# Editing a nanobody against a YlxR domain-containing protein

The target, a YlxR domain-containing protein: MKQKKTPMRKSLVSNEQFPKKDLLRIAYNKEGEISIDPSGKAHGRGAYIAILNKEAREAKKKRVFDRAFQTKIADEFYDELITYVEHLVARRELESATYSADLAPDYD

The starting nanobody, numbered sequentially rather than by an antibody scheme: QLQLVESGGGLVQAGGSLRLSCTASGSPYVIGWFRQGPGKEREFVAYITVLYGEIYYADSVKGRFTISRDNAKNTLYLQMNSLKSEDTAVYYCAAVPVGPNLPVVWGKGTRVTVSS

Structure prediction before any mutation:
């Protein structure tokens, strides 16, 4: 039986490695548009942060995407990201409150 | 402080339908239904996310139950069709409130009994 290896990626905020399922991708395309990319399918360069409220808040404080994408990123994007991560954390909290089977959102 | 009030439970014959309601007194990030049958552990039924309207069902209820939300009334619904005896349970509304790292809030539950 082959040993399964979980894909790992580095958080742009903490520089620590996490399983990819615990990270949120942020995409920056060639048209200069930044987006939250939960499916991982958006075109462009990608950067990851951990799905933790503190990570999203630190990302704004340190302006990590401005450095990563070498451009000014609007405060509105960072605020949207903080709100989005709060919803993801809340979803996980709800899911963990039971013995139900694991659920993953469909982002298609 | 978020509060959740369920209603709509009752006695229904197998094959029948019932609609549960849950009115929230505040804003949640995510809200859903759980249930606990006699002698069983509490289990997930369905939830909806507020930001993107994403809906998820437990496999045991897919195709029979429909979750929906009326944003204007801040009310969550669970339409239960083709009910089976194994759907007998206390149904709980549960949500995570808007706010920093707030825990799940549970309603008091509404009893659904499906008779043969």
């Amino acid at each position: 039986m082959k040993q399964k290896k979980t894909p790992m990626r580095k958080s742009l905020v903490s520089n620590e490695q996490f399983p990819k399922k615990d990270l949120l991708r942020i995409a920056y395309n060639k048209e200069g548009e930044i987006s939250i990319d939960p499916s991982g399918k958006a075109h462009g360069r990608g950067a990851y942060i951990a799905i933790l409220n503190k990570e999203a808040r630190e990302a704004k404080k340190k302006r990590v995407f401005d450095r990563a994408f070498q451009t000014k990123i609007a405060d509105e994007f960072y605020d949207e990201l903080i709100t989005y991560v709060e919803h993801l954390v809340a979803r996980r909290e709800l899911e963990s409150a039971t013995y139900s089977a694991d659920l993953a959102p469909d982002y298609d | 402080q978020l509060q959740l009030v369920e209603s709509g439970g009752g006695l229904v014959q197998a094959g029948g339908s019932l609609r549960l309601s849950c009115t929230a007194s505040g804003s949640p990030y995510v809200i859903g239904w759980f249930r606990q049958g006699p002698g069983k552990e509490r289990e997930f039924v369905a939830y909806i996310t507020v930001l993107y309207g994403e809906i998820y069902y437990a496999d045991s209820v897919k195709g029979r139950f429909t979750i929906s939300r009326d944003n204007a009334k801040n009310t969550l619904y669970l339409q239960m069709n083709s009910l089976k005896s194994e759907d007998t349970a206390v149904y709980y509304c549960a949500a995570v409130p808007v706010g920093p790292n707030l825990p799940v809030v549970w309603g008091k539950g509404t009893r659904v009994t499906v008779s043969s």

All structures and binding outcomes described here are computer predictions, not measurements.

1. The first step makes the binder edits Y52H and P103R, and predicted affinity rises. Y52 rests against target Y84, whereas the smaller histidine finds no lasting partner, and position 103 has none as either proline or arginine. Elsewhere, binder L102 gains contact with target V89, while binder N101 loses its hydrogen bond to target N53. Removing a proline may let that loop settle differently, but the contacts do not clearly explain the gain. Both edits enter the baseline, the best design so far, on which each step builds.

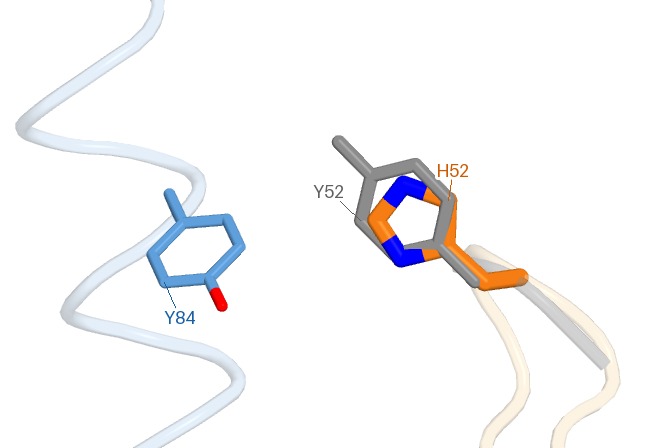
Y52H near target Y84, with the old binder overlaid on the new pose, the old side chain in gray, the new one in orange and the target in blue. Here and below, any dashes link polar atoms that lie close in one sampled model; only those that persist from model to model count as bonds in the text.

2. With L51Q and V96F, predicted affinity falls sharply. In the baseline, binder L51 lies against target H87, and V96 fits among target A90, E93 and L94. The variant cannot be placed reliably on the target, so any explanation rests on the old contacts. A phenylalanine ring may be too large for the valine's space, while glutamine makes a nonpolar contact polar. Neither edit is kept.

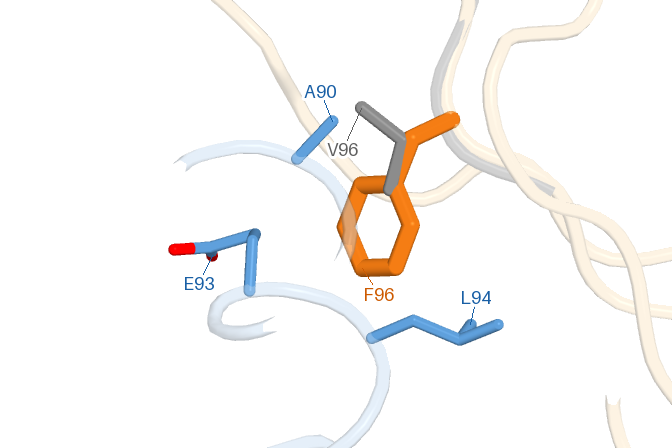
V96F overlaid on the baseline pose, with target A90, E93 and L94.

3. Pairing V96R with V104M brings a large fall in predicted affinity. Both binder valines touch target E93 and L94, with V96 also reaching A90 and V104 reaching A97. Arginine might seem a good partner for the glutamate, but no dependable complex emerges. Short, branched side chains probably fit this stretch of helix better than long, flexible ones. The baseline stands.

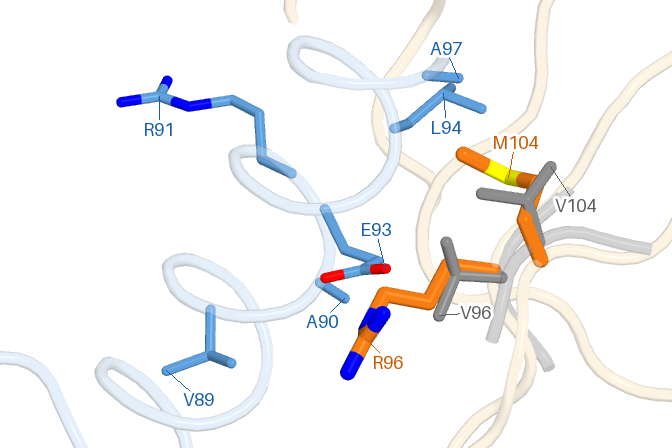
V96R and V104M overlaid on the baseline pose, near target A90, E93, L94 and A97.

4. Next come Y47R and T49E, and predicted affinity falls steeply. Binder Y47 does two jobs, lying across target R91, L94 and E95 and hydrogen bonding to E95, while binder T49 touches R91. The new charges look complementary to E95 and R91, yet the variant's binding position is uncertain. Possible salt bridges may be a poor trade for a ring that offers both a broad surface and a hydroxyl. The edits are dropped.

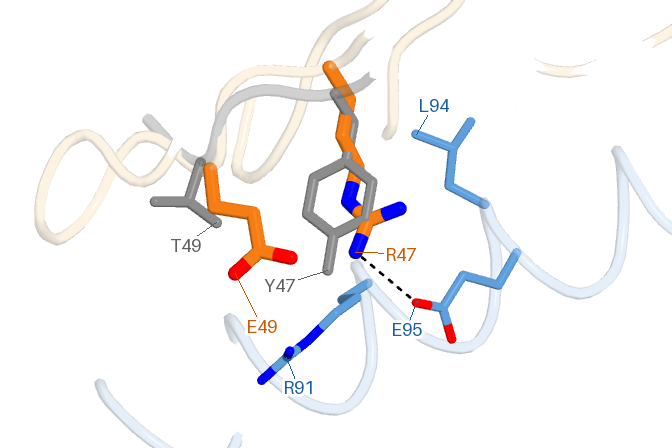
Y47R and T49E with target R91, L94 and E95.

5. The edits V30I and T49Y send predicted affinity far below the baseline. Binder V30 normally meets target A90 and L94, and T49 meets target R91. Both replacements add bulk, a little at 30 and a whole ring at 49, which could hold the nanobody away from the helix. Without a trustworthy structure for the variant, crowding remains an inference. V30 and T49 stay.

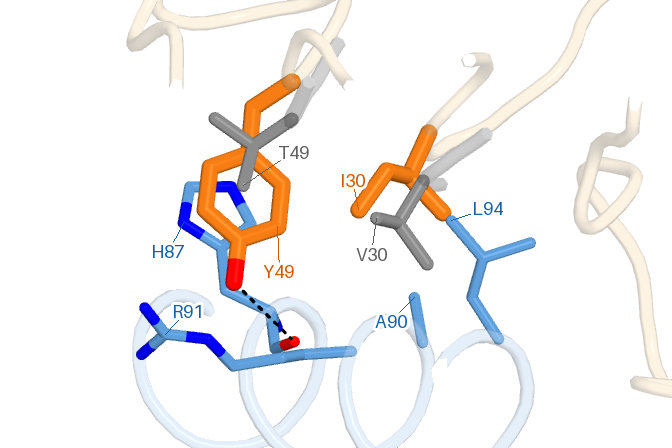
V30I and T49Y with target H87, A90, R91 and L94.

6. This step combines Y29T and V30E, and predicted affinity falls a long way. Binder Y29 spreads over target E86, H87 and A90, a span that threonine is unlikely to cover. Glutamate at 30 would bring a charge up to the target's nonpolar A90 and L94, where shedding its water would be costly. Either could explain why no convincing bound arrangement is found, and neither is retained.

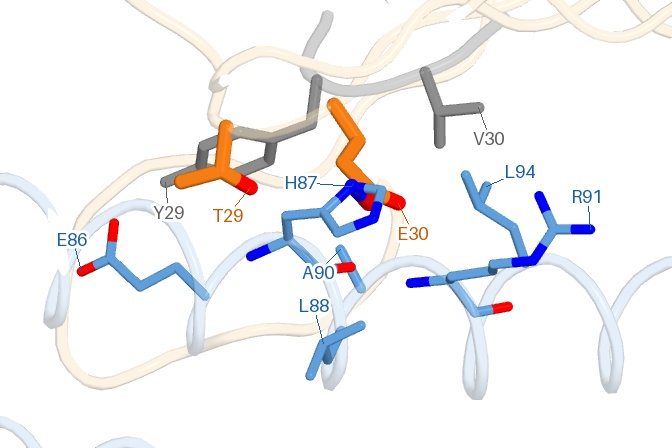
Y29T and V30E near target E86, H87, A90, R91 and L94.

7. After I31M and L102A, predicted affinity is much lower. Binder I31 only grazes target L94, while L102 sits against target V89 and A90. Alanine would remove most of that leucine surface, and methionine might disturb the nanobody's own packing around position 31. The variant's placement is too uncertain to separate these possibilities, and the baseline is unchanged.

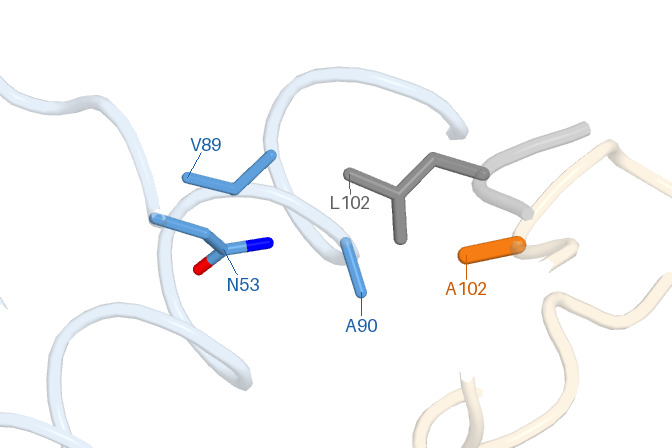
L102A overlaid on the baseline pose, with target N53, V89 and A90.

8. Introducing Y29K and V98P makes predicted affinity fall heavily. The binder again gives up the ring that covers target E86, H87 and A90, and no reliable complex is modelled. V98 has no persistent contact with the target, but proline restricts the backbone and could reshape its loop. Steps 6 and 8 both suggest a role for Y29, although neither changes it alone. The pair is discarded.

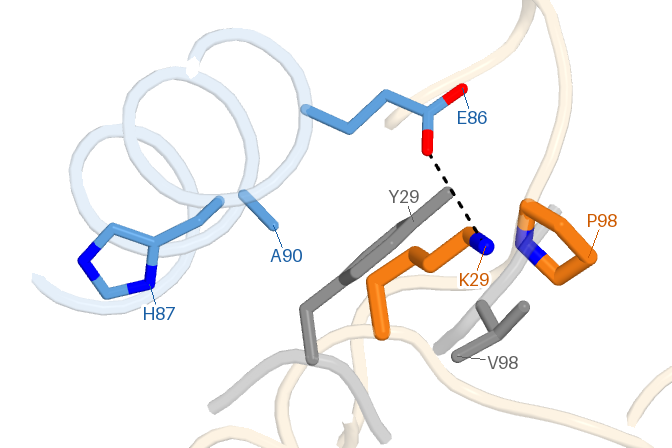
Y29K and V98P with target E86, H87 and A90.

9. Y47Q is tried with V104H, and the fall in predicted affinity is large. Glutamine can form hydrogen bonds, but it lacks the flat face that Y47 lays over target R91, L94 and E95. Histidine brings a larger, polar ring to the valine's place beside target E93, L94 and A97. Both plausibly weaken the nonpolar cover around L94, though the variant has no well-defined pose to confirm this. Both are set aside.

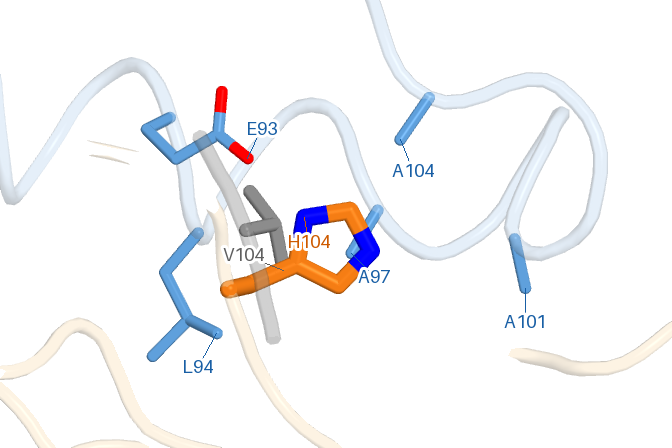
V104H with target E93, L94, A97, A101 and A104.

10. H52Y restores the starting tyrosine, L102V accompanies it, and predicted affinity rises sharply. Where histidine has no stable contact, Y52 lies against target Y84 and H87. V102 keeps the contact with target V89 and exchanges A90 for E93. Target H87 also loses binder L51 but gains contact with T49 and a hydrogen bond from E54. The gain may reflect this fuller fit around H87, the shorter side chain at 102, or both. The two edits join R103 in the new baseline.

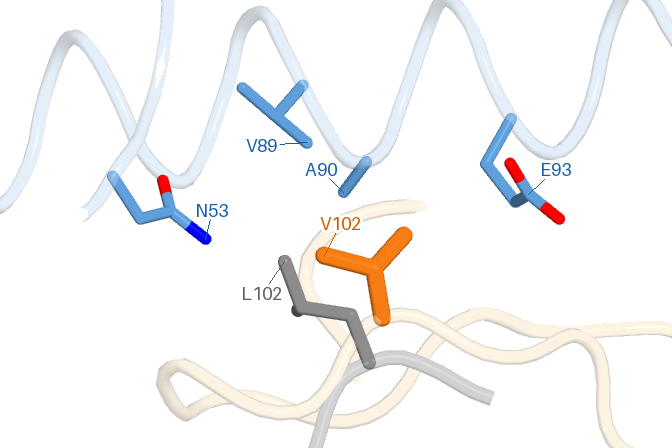
L102V with target N53, V89, A90 and E93.

11. With the neighboring edits I31V and G32V, predicted affinity falls far. Binder I31 and G32 only brush target L94, so lost contacts hardly explain the result, and the variant has no credible docked position. Glycine can occupy spaces and adopt backbone shapes that valine cannot, so added bulk at 32 is one possibility. A need for isoleucine at 31, also replaced in step 7, is another. The baseline keeps both original residues.

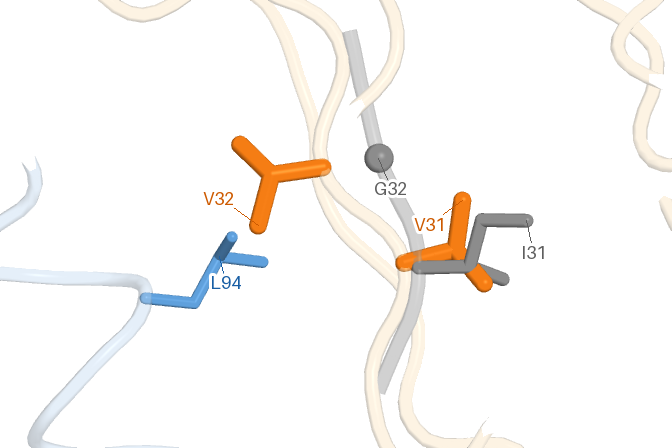
I31V and G32V overlaid on the baseline pose, beside target L94.

12. The next pair is T49I and P100G, and predicted affinity falls. T49 touches target H87 and R91, but isoleucine keeps only H87. The backbone hydrogen bond from binder position 100 to target N53 disappears, perhaps because glycine loosens a loop that proline holds in shape. Binder E54 also loses its hydrogen bond to H87 and its salt bridge with R91. New contacts from binder V30 and L51, and a hydrogen bond from Y47 to target R91, apparently do not compensate. Neither edit carries forward.

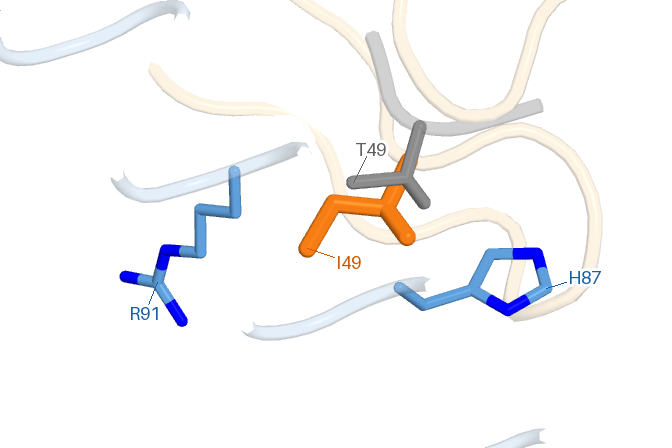
T49I with target H87 and R91.

13. When Y56L and V102P are made together, predicted affinity rises. Binder Y56 has no regular partner on the target, and leucine just reaches target E95. Proline at 102 meets target V89 and E93, as valine does. With so little change, the contacts leave the gain unexplained. Proline may steady the loop while preserving a compact nonpolar surface, but its effect cannot be separated from that of L56. Both pass into the baseline.

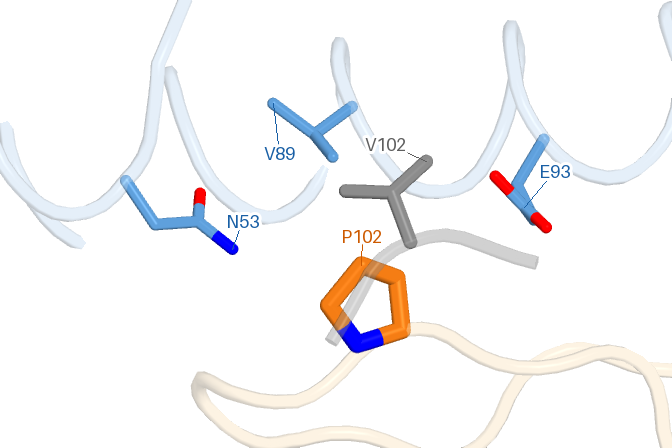
V102P with target N53, V89 and E93.

14. P100Y and V104D together produce a steep fall in predicted affinity. Y100 retains the backbone hydrogen bond to target N53 and adds contact with target R57. Aspartate, however, replaces a valine that nestles against target E93 and L94, putting a negative charge close to the negative E93. Binder P102 also loses target V89 and E93, and binder Y47 loses L94. Charge repulsion is the likeliest cause, though removing P100 could also shift the loop. The baseline holds.

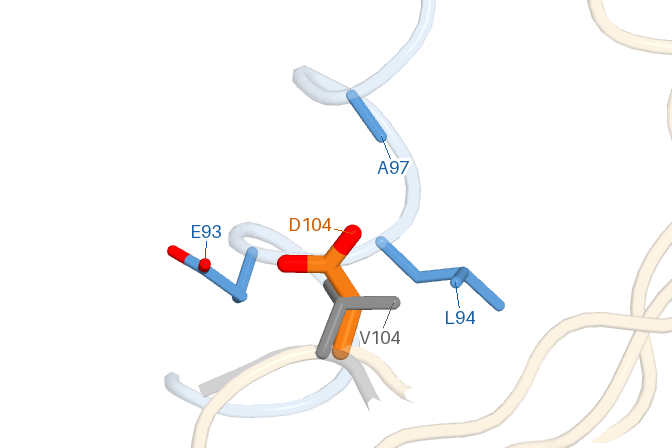
V104D with target E93, L94 and A97.

15. This step makes V30L and P102T, and predicted affinity falls markedly. Leucine is nonpolar like V30, but it may be too long for the space against target A90 and L94. Threonine gives up the proline ring that meets target V89 and E93, and adds a hydroxyl. No secure pose is available to test either reading, and both edits are left behind.

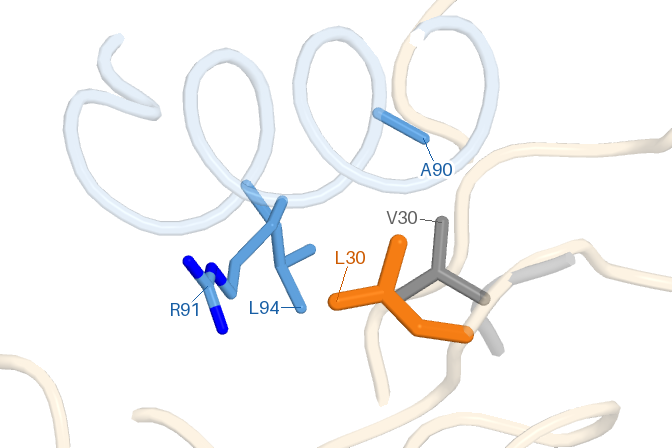
V30L with target A90, R91 and L94.

16. L56Y brings back the earlier tyrosine alongside P102A, and predicted affinity falls. Position 56 stays at the margin, trading a faint contact with target E95 for one with target R91. Alanine scarcely reaches target V89 and E93, which proline covers. Lost packing at 102 is a reasonable explanation and agrees with step 7, although alanine is never tested alone. L56 and P102 remain.

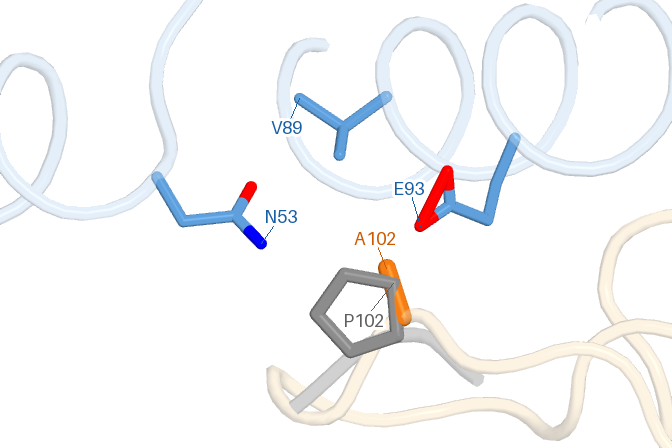
P102A with target N53, V89 and E93.

The best design overall comes from step 13. It differs from the start by Y56L, L102P and P103R, its interface is modelled with confidence, and its predicted affinity is far higher.

Its sequence: QLQLVESGGGLVQAGGSLRLSCTASGSPYVIGWFRQGPGKEREFVAYITVLYGEILYADSVKGRFTISRDNAKNTLYLQMNSLKSEDTAVYYCAAVPVGPNPRVVWGKGTRVTVSS

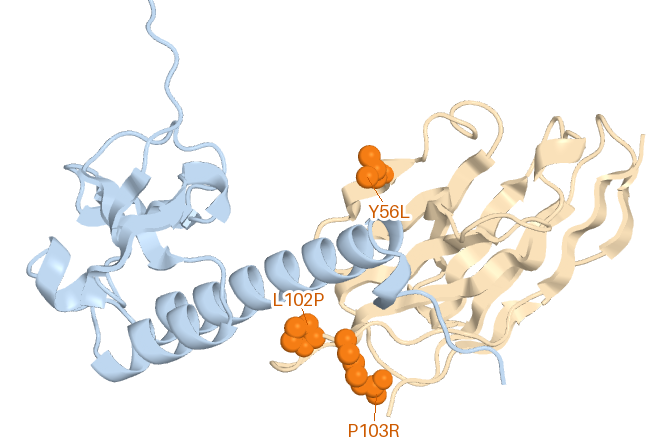
The final complex, with the target in pale blue, the binder in pale orange and the side chains that differ from the start as orange spheres.

The predictions favor a binder that closely covers the target's helical face from Y84 to A97. At the center, around target A90, E93 and L94, they favor compact nonpolar side chains: the valines at binder positions 30, 96 and 104. Aromatic residues surround these. Binder Y29 and Y47 combine broad packing with hydrogen bonds to target E86 and E95 respectively, and Y52 covers target Y84 and H87. Binder F34 and W106, which are never edited, meet the helix around A97.

Beside target H87 and R91, the favored arrangement is polar, with a small threonine at binder position 49 and with E54 supplying a hydrogen bond and a salt bridge. Binder P100 offers a backbone hydrogen bond to target N53, and at 102 a proline or valine reaches target V89 and E93.

The predictions disfavor variants that enlarge or charge the central valines, including one that puts an acid next to target E93. They also disfavor those that remove the rings at binder 29 or 47, replace I31, G32, T49 or P100, or trim 102 to alanine. Because every step changes two residues, these preferences are inferred from pairs and are not established for any single edit.